Antibody variants against an actinomycete carrier domain-containing protein

The target is a carrier domain-containing protein from Actinomycetes, or possibly one domain of it: MSETDNRMASETLLAWVVDECKQLGLRVTGGDDDFFEAGGTSLTAVKLIERAEREFGDDSLPADELFTDSRITDIVASIQRNTKPADAVTD

The starting antibody Fv, numbered sequentially along its heavy (H:) and light (L:) chains, is: VH: QVQLVQSGAEVKKPGSSVKVSCKASGYTSTRYRDSWVRQAPGQGLEYLGYISSNDGYTNYNDKFKGRVTITADKSTSTAYMELSSLRSEDTAVYYCARRLRRASGEPDYVWGQGTMVTVSS VL: DVVMTQSPLSLPVTLGQPASISCRSSQSLLLILRLGTLYWFQQRPGQSPRRLIYKVSNRYSGVPDRFSGSGSGTDFTLKISRVEAEDVGVYYCMQDFLVPYTFGQGTKLEIK

Predicted starting complex, target first:
């Protein structure tokens, strides 16, 4: 993976998270905003998790990570670390 | 089969530190979370923290924050848990436990054999 | 912290008879989209814990079908339809919805 590809993927994911938060009614404009300070609640957090799982797969945005580190950049990082495809497990 | 093999038993003095290793074999998973859990003699299980494989993100139980450090070396498939400022109450079997997804999509949760750490003067 | 409370703590059972173990969380796990992040583990005498059930009711591969999990909200149950000698050990529920992850106290299953 080139650095350019990684940066573009991060920018795309950031835009996705910001847009989903806006759709949920939050006052989010960028990565430095905090999900809960922007108006997020436990209910909207669960909704964001559901949307992430639909888009990126099971366990792509774990609740424990979201409730622990809730800035938009943290949410982006959480999705990135949890969306790599599982590789074959050799025995 | 996925296996987690931990380092051997240790006897430590109060005030010192211990570092337990946990080496994985039998797979090439790129996404997993390694948790550390301890069990004092005759007691239940107590969570210490975890490390995520992909970016090294860690989360620690606040009870142990400041004393516990969890690290990983992906090149050797080994995770480490270091507990500092040891007290007699830290005497326990320390387990690593890995949460992962297999290539089939099936989730898995694998435990190491445990490492006895005895803290005594 | 989410407190997980198991009952009974000691469970003597006759071979071939059913067993039931309760786990109650101090906070509802229903807010999650997957019926909770509730696991069951078995620890046989002298061994490390091993996986049995994930997401309340799903058996891990290789777990006998005599084990089943159920529940929702704050109340969860592990059942063994016909206890076998190899089932002796301590059973733990665990939640990983909120940090720190927490376990129930354990239920020691014994053959009487």
């Amino acid at each position: 993976m080139s650095e350019t590809d990684n940066r573009m993927a991060s920018e795309t994911l950031l835009a996705w998270v910001v847009d989903e938060c806006k759709q949920l009614g939050l006052r989010v404009t960028g990565g430095d905003d905090d999900f809960f300070e922007a108006g997020g609640t436990s209910l909207t957090a669960v909704k964001l998790i559901e949307r992430a799982e639909r888009e990126f797969g099971d366990d792509s945005l774990p609740a424990d990570e979201l409730f622990t580190d809730s800035r938009i950049t943290d949410i982006v990082a959480s999705i990135q670390r949890n969306t790599k495809p599982a590789d074959a497990v050799t025995d | 089969q996925v296996q987690l093999v931990q380092s051997g038993a240790e006897v430590k003095k109060p005030g010192s530190s211990v570092k337990v290793s946990c080496k994985a074999s039998g797979y090439t998973s790129t996404r997993y979370r390694d948790s550390w859990v301890r069990q004092a003699p005759g007691q239940g299980l107590e969570y210490l923290g975890y490390i995520s494989s992909n970016d090294g993100y860690t989360n620690y139980n606040d009870k142990f924050k400041g004393r516990v450090t969890i690290t990983a070396d992906k090149s050797t498939s080994t995770a480490y848990m270091e507990l500092s400022s040891l007290r007699s109450e830290d005497t326990a079997v320390y387990y690593c436990a890995r949460r992962l997804r297999r290539a089939s999509g099936e989730p898995d949760y694998v435990w190491g054999q445990g490492t006895m750490v005895t803290v005594s003067s | 912290d989410v407190v997980m409370t198991q009952s009974p703590l000691s469970l003597p059972v006759t071979l071939g008879q059913p067993a039931s173990i309760s786990c109650r969380s101090s906070q509802s796990l229903l807010l999650i989209l997957r019926l909770g992040t509730l696991y069951w583990f078995q620890q046989r005498p002298g061994q490390s814990p091993r996986r049995l059930i994930y997401k309340v009711s799903n058996r891990y591969s290789g777990v006998p079908d005599r084990f089943s999990g159920s529940g929702s909200g704050t109340d969860f149950t592990l059942k063994i339809s016909r206890v076998e000698a190899e089932d002796v050990g301590v059973y733990y529920c665990m939640q990983d919805f909120l940090v720190p992850y927490t376990f129930g106290q354990g239920t020691k299953l014994e053959i009487k």

No affinity measurement underlies what follows, and the structures and binding outcomes are all predictions.

The first variant changes H:serine 52 to alanine and H:aspartate 55 to asparagine, and predicted binding is far weaker than for the starting design. H:Ser52 only grazes Arg81 of the target, whose residues carry no prefix, whereas H:Asp55 lies against that arginine and forms a salt bridge with it. The variant cannot be placed reliably on the target. Asparagine keeps the shape of aspartate without its charge, so the lost ion pair is a likely cause, although the two edits are not separated.

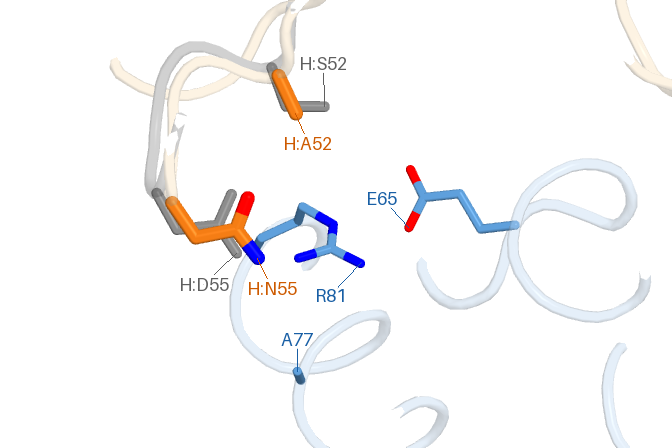
H:aspartate 55 to asparagine and H:serine 52 to alanine are overlaid on the earlier pose, with old side chains gray, new ones orange and target Glu65, Ala77 and Arg81 blue. These views use one predicted model apiece and draw its polar contacts as dashes; the discussion ignores those that don't recur across predictions.

Changing H:glycine 26 to proline and H:aspartate 55 to serine is expected to reduce affinity greatly relative to the start. H:Gly26 has only a marginal contact with Val89, and again no dependable bound arrangement emerges. Serine cannot supply the charge that pairs with Arg81, while proline may also restrict the backbone of the first heavy-chain loop.

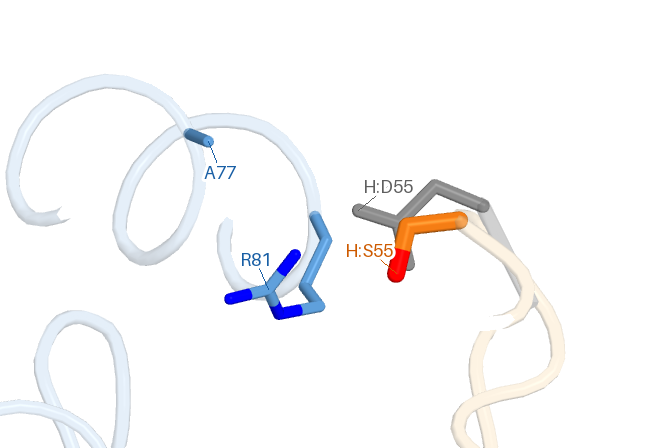
H:aspartate 55 to serine is overlaid on the earlier pose beside target Ala77 and Arg81.

The single edit of H:serine 29 to leucine is predicted to improve binding, and this variant becomes the running best. Both side chains merely brush Val89, and neighbouring H:Thr30 loses its packing against Asp87. The contacts do not explain the gain.

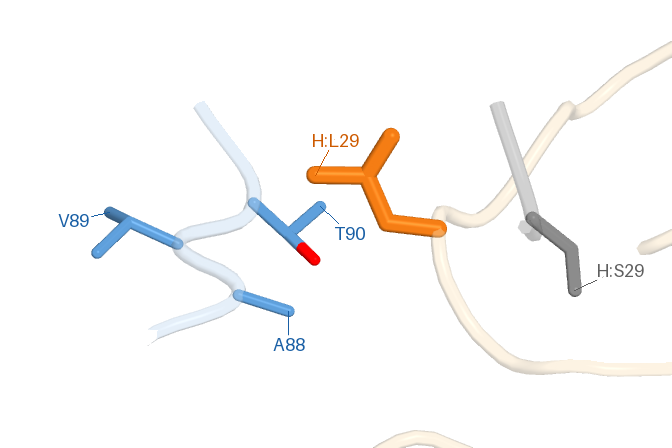
H:serine 29 to leucine is shown with target Ala88, Val89 and Thr90.

Adding H:arginine 31 to serine and H:arginine 33 to lysine gives a better predicted binder, and both edits are carried forward. H:Arg31 rests against Asn82 and hydrogen-bonds to its backbone; H:Ser31 instead bonds through its own backbone to Asp87. H:Thr30 gains two hydrogen bonds to that same aspartate, and H:Val2 packs against Val89. H:Lys33 keeps the salt bridge to Glu65 but gives up the one to Asp64. A smaller residue at H:31 may let the loop settle against Asp87, though neither edit can be credited alone.

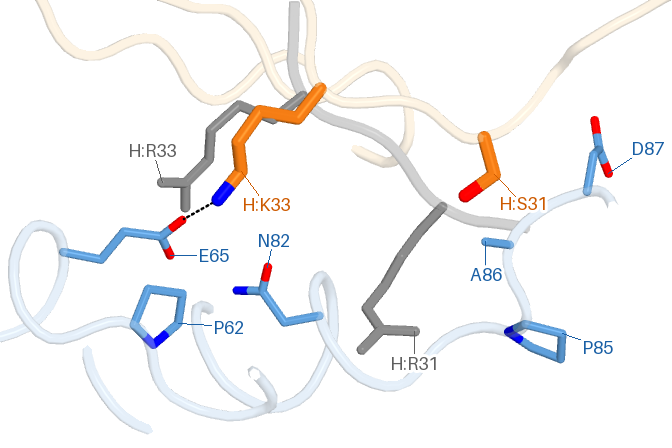
H:arginine 31 to serine and H:arginine 33 to lysine appear near target Glu65, Asn82 and Asp87, with the old binder overlaid on the new pose.

A variant with H:leucine 29 to glutamate and H:serine 31 to arginine underperforms the running best in silico. H:Leu29 now packs against Asp87, which glutamate scarcely reaches. The restored arginine turns to Pro85 and the backbone of Thr83, and the hydrogen bonds from H:30 and H:31 to Asp87 disappear. Repulsion between two carboxylates, the return of a bulky side chain, or both could be responsible.

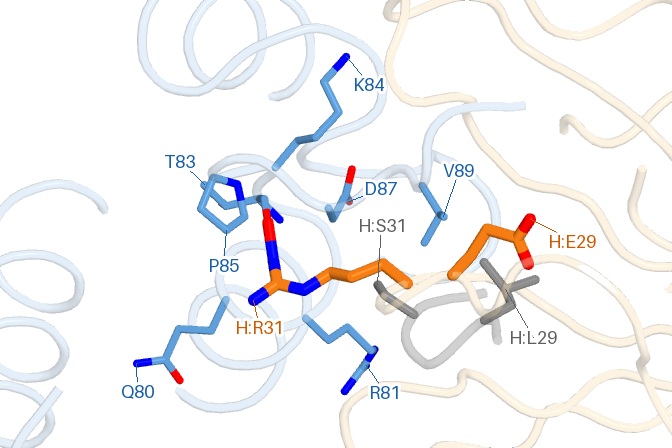
H:serine 31 to arginine and H:leucine 29 to glutamate are shown with target Thr83, Pro85, Asp87 and Val89.

Changing H:serine 31 to glycine leaves predicted binding about the same, so serine stays. Glycine loses the backbone hydrogen bond to Asp87 and only skims Ala86, while H:Leu29 and the H:Thr30 backbone also release Asp87. The serine side chain and these particular contacts therefore appear dispensable.

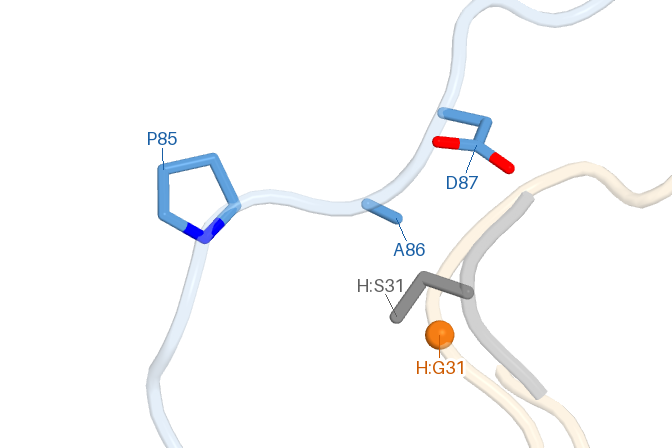
H:serine 31 to glycine is shown with target Pro85, Ala86 and Asp87.

Together, H:alanine 103 to serine and L:isoleucine 32 to phenylalanine have little effect on expected affinity and are not retained. H:Ser103 preserves the backbone pairing with Val89, adds another hydrogen bond to that backbone and packs against Ala88. L:Phe32 trades a faint contact with Glu50 for packing against hydrophobic Val46 and Phe67. However, H:Arg101 and L:Lys55 both lose salt bridges to Asp59, which may offset these gains.

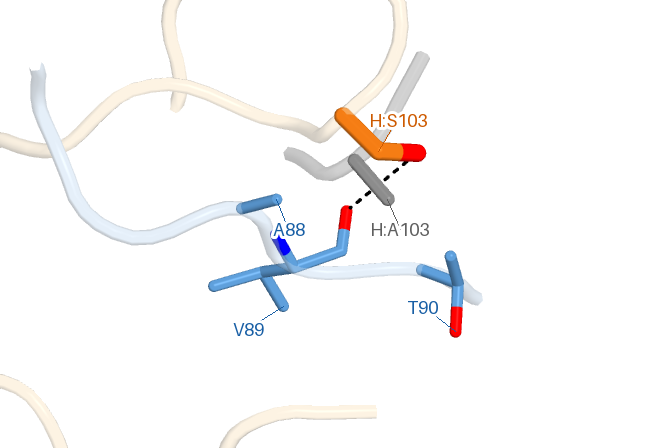
H:alanine 103 to serine is shown with target Ala88, Val89 and Thr90.

The edit of L:arginine 34 to tyrosine performs on a par with the running best in silico and is set aside. Arginine lies at the fringe of Glu53, whereas tyrosine rests against Glu50, and L:Leu31 gains contact with Val46. More packing along this target helix brings no evident advantage.

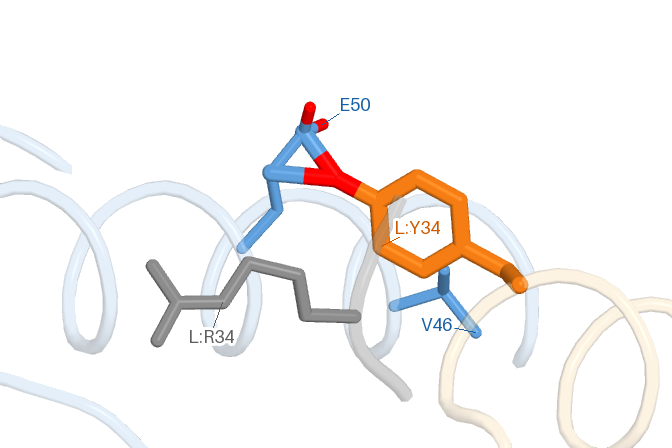
L:arginine 34 to tyrosine appears beside target Val46 and Glu50, with the old binder overlaid on the new pose.

With L:leucine 35 to methionine and L:aspartate 96 to tyrosine, predicted binding is essentially unchanged, and the running best stands. Methionine keeps the hydrophobic contacts of leucine with Val46 and Ile49 but loses Glu50. L:Asp96 hardly meets Asp64, and tyrosine finds no lasting partner. The result is consistent with one conservative replacement and one at a position that contributes little directly.

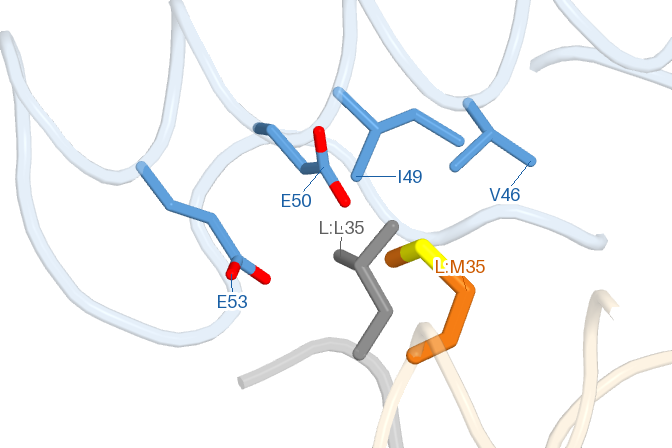
L:leucine 35 to methionine is shown with target Val46, Ile49, Glu50 and Glu53.

Changing L:leucine 98 to isoleucine and L:valine 99 to alanine yields a comparable predicted binder, and neither edit is kept. L:Leu98 packs against Phe67 and L:Val99 against Asp64, but their replacements make only glancing contacts. This part of the third light-chain loop seems to tolerate a looser fit.

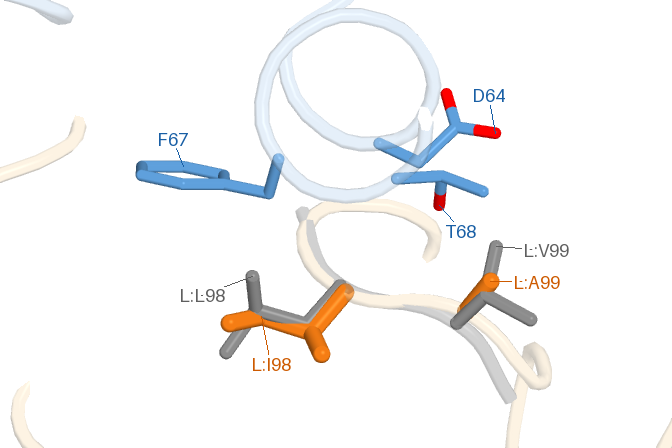
L:leucine 98 to isoleucine and L:valine 99 to alanine are shown with target Asp64, Phe67 and Thr68.

On its own, H:aspartate 55 to tyrosine is predicted to impair binding. The ring still lies against Arg81 and also reaches Ala86, but the salt bridge is gone. The binder shifts on the target, gaining contacts with Asp64 and Asn82 while losing some with Asp87 and Val89. Asparagine, serine and tyrosine all remove the charge at H:55 and all occur in poorer predicted binders, which suggests that packing cannot replace the ion pair.

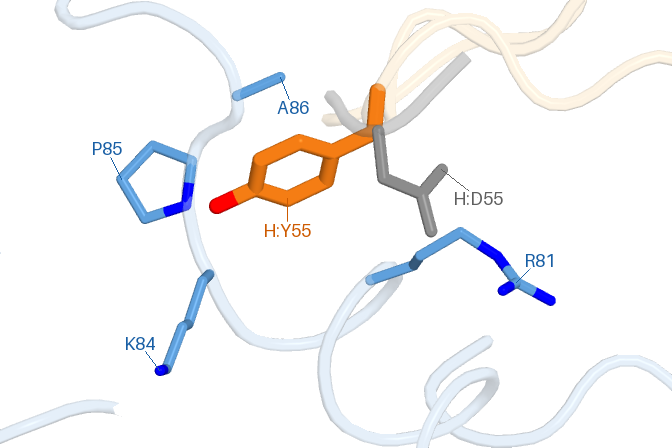
H:aspartate 55 to tyrosine is shown with target Arg81, Lys84, Pro85 and Ala86.

The edit of H:arginine 101 to isoleucine makes no clear difference to expected affinity, and arginine remains. Arginine forms a salt bridge with Asp59 and touches Ala86; isoleucine instead meets Asn82 in a shifted pose. H:Lys33 gains a hydrogen bond to Asn82, while H:Arg102 loses its bridge to Asp91. These ion pairs of the third heavy-chain loop appear more replaceable than the one to Arg81.

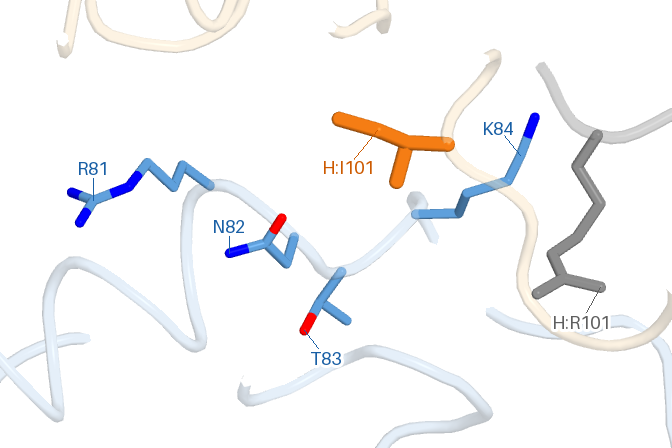
H:arginine 101 to isoleucine appears near target Arg81, Asn82, Thr83 and Lys84, with the old binder overlaid on the new pose.

Combining H:tyrosine 57 to asparagine with L:valine 99 to isoleucine produces a far poorer predicted binder. H:Tyr57 spreads across Glu65, Asp69 and Arg81 and hydrogen-bonds to Asp69, while L:Val99 sits against Asp64. The modelled complex is too uncertain to assign new contacts. Loss of the broad aromatic surface is a plausible cause, although crowding by isoleucine cannot be excluded.

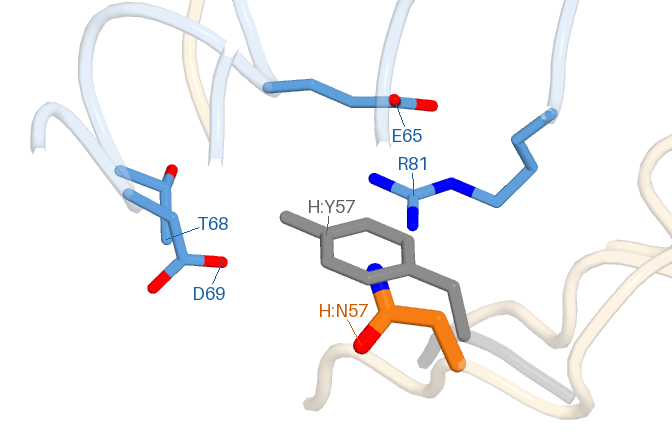
H:tyrosine 57 to asparagine is shown with target Glu65, Thr68, Asp69 and Arg81.

When the only edit is H:tyrosine 57 to glutamate, predicted binding is far weaker. No reliable pose results, and here the effect belongs to one position. Glutamate removes the ring and would bring a negative charge close to Glu65 and Asp69. Lost packing could account for both this and the asparagine variant, with repulsion a possible further penalty here.

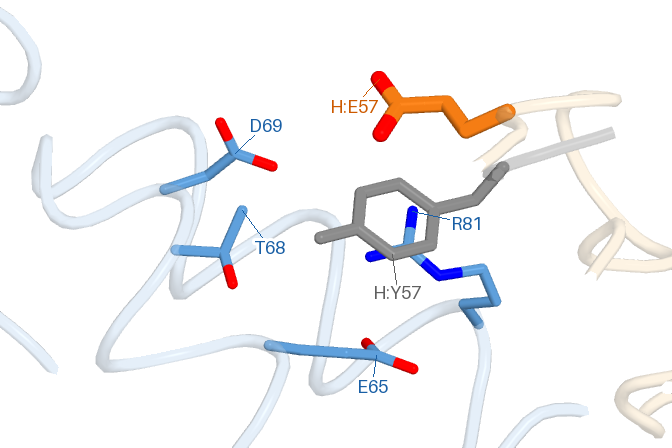
H:tyrosine 57 to glutamate is shown with target Glu65, Thr68, Asp69 and Arg81.

Changing L:tyrosine 101 to proline is expected to reduce affinity sharply. Tyrosine both packs against Asp64 and hydrogen-bonds to it, whereas proline makes no persistent contact with the target. H:Asn59 switches its hydrogen bond from Thr68 to Asp64, evidently without making up the loss, and L:Lys55 releases Asp59. Proline lacks the reach and the hydroxyl of tyrosine, and it may also distort the loop.

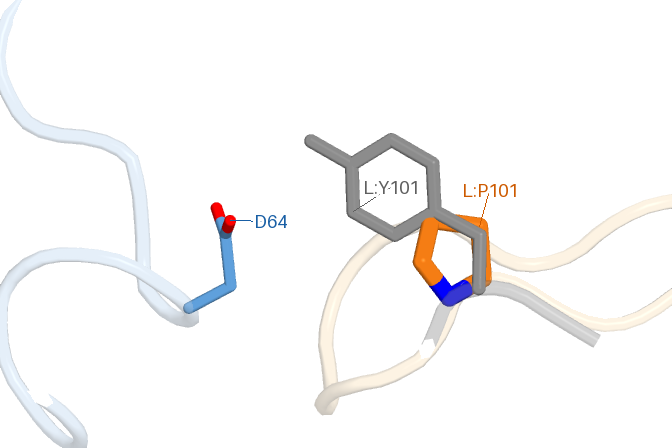
L:tyrosine 101 to proline is shown with target Asp64.

The variant carrying H:threonine 30 to valine and H:arginine 102 to methionine underperforms in silico. Valine resembles threonine in shape but has no hydroxyl, and both hydrogen bonds from H:30 to Asp87 vanish, along with the contacts of H:Leu29 and H:Ser31 to that residue. Methionine gives up the salt bridge to Asp91 and only grazes Ala86. Since that bridge also disappears without penalty in the H:Ile101 variant, the looser hold on Asp87 is the likelier cause, though it is not isolated.

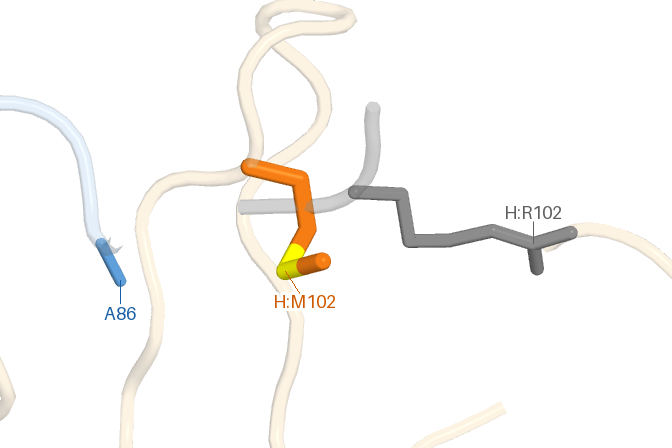
H:arginine 102 to methionine appears beside target Ala86, with the old binder overlaid on the new pose.

Pairing H:leucine 29 to histidine with H:tyrosine 57 to tryptophan is predicted to impair binding. Histidine packs against Asp87 as leucine does, and tryptophan retains the contacts of tyrosine while adding Thr68, so the local contacts do not explain the decline. Elsewhere, H:Tyr50 loses a hydrogen bond to Glu65, H:Arg101 its bridge to Asp59 and H:Ala103 its backbone pairing with Val89. Either new ring might disturb the wider fit.

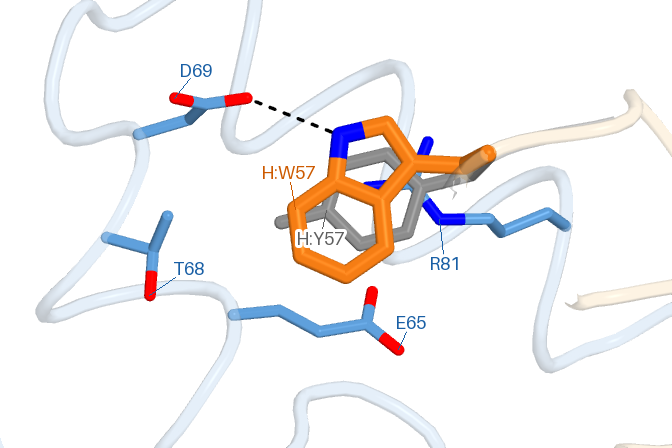
H:tyrosine 57 to tryptophan is shown with target Glu65, Thr68, Asp69 and Arg81.

Changing H:lysine 33 to arginine and L:phenylalanine 97 to leucine is expected to enhance affinity, and both edits enter the running best. Lysine pairs only with Glu65, whereas the broader guanidinium group of arginine bridges Asp64 and Glu65. L:Leu97 keeps the backbone hydrogen bond with Asp64 and the packing against Phe67 but no longer covers Ala63. L:Leu31 gains contact with Ser42, and H:Tyr50 loses its bond to Glu65. The double salt bridge is a reasonable explanation, but lysine also entered in an improved pair, so the separate effect of H:33 remains unresolved.

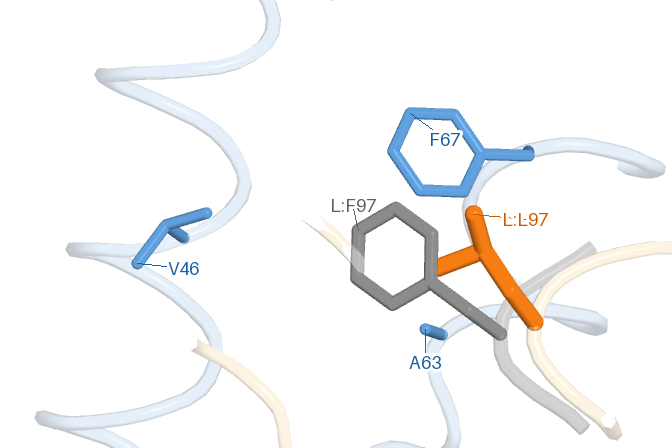
L:phenylalanine 97 to leucine is shown with target Val46, Ala63 and Phe67.

This variant is the best overall, with a confidently modelled interface and far stronger predicted binding than the start. It differs from the start by H:Leu29, H:Ser31 and L:Leu97, since H:33 has returned to arginine.

Its sequence is: VH: QVQLVQSGAEVKKPGSSVKVSCKASGYTLTSYRDSWVRQAPGQGLEYLGYISSNDGYTNYNDKFKGRVTITADKSTSTAYMELSSLRSEDTAVYYCARRLRRASGEPDYVWGQGTMVTVSS VL: DVVMTQSPLSLPVTLGQPASISCRSSQSLLLILRLGTLYWFQQRPGQSPRRLIYKVSNRYSGVPDRFSGSGSGTDFTLKISRVEAEDVGVYYCMQDLLVPYTFGQGTKLEIK

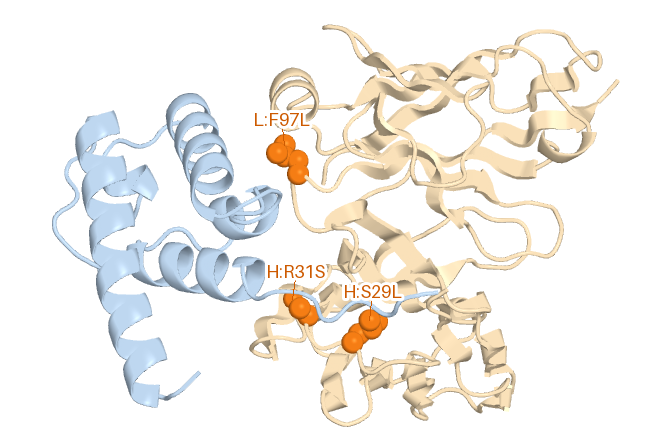
The whole final complex is shown with the target pale blue, the binder pale orange and the side chains that differ from the start as orange spheres.

Against this target, the predictions favor a binder that engages the acidic group of Asp64, Glu65 and Asp69 together with nearby Arg81. Single edits support three positions most clearly: a negatively charged aspartate at H:55 for Arg81, a tyrosine at H:57 that spans the patch and hydrogen-bonds to Asp69, and a tyrosine at L:101 that bonds to Asp64. Around them, the best design places a basic residue at H:33 and directs further hydrogen bonds to Asp64 from H:Tyr50 and the backbone of L:Leu97.

Along the target's C-terminal tail, the predictions favor leucine over serine at H:29 and, less certainly, a hydrogen-bonding threonine at H:30 and a small residue at H:31 near Asp87. Hydrophobic light-chain residues at L:35, L:97 and L:98 cover Val46, Ile49 and Phe67 with some freedom of shape. Basic side chains at H:101, H:102 and L:55 meet the outlying aspartates, although their salt bridges can be lost with little predicted cost.

The changes to avoid, on these predictions, are removing the charge at H:55, replacing the ring at H:57 with a small polar or acidic side chain, and putting proline at L:101. Extra contact alone is a poor guide, since variants with added aromatic bulk at L:32, L:34 or H:57 touch more of the target at those sites without stronger predicted binding.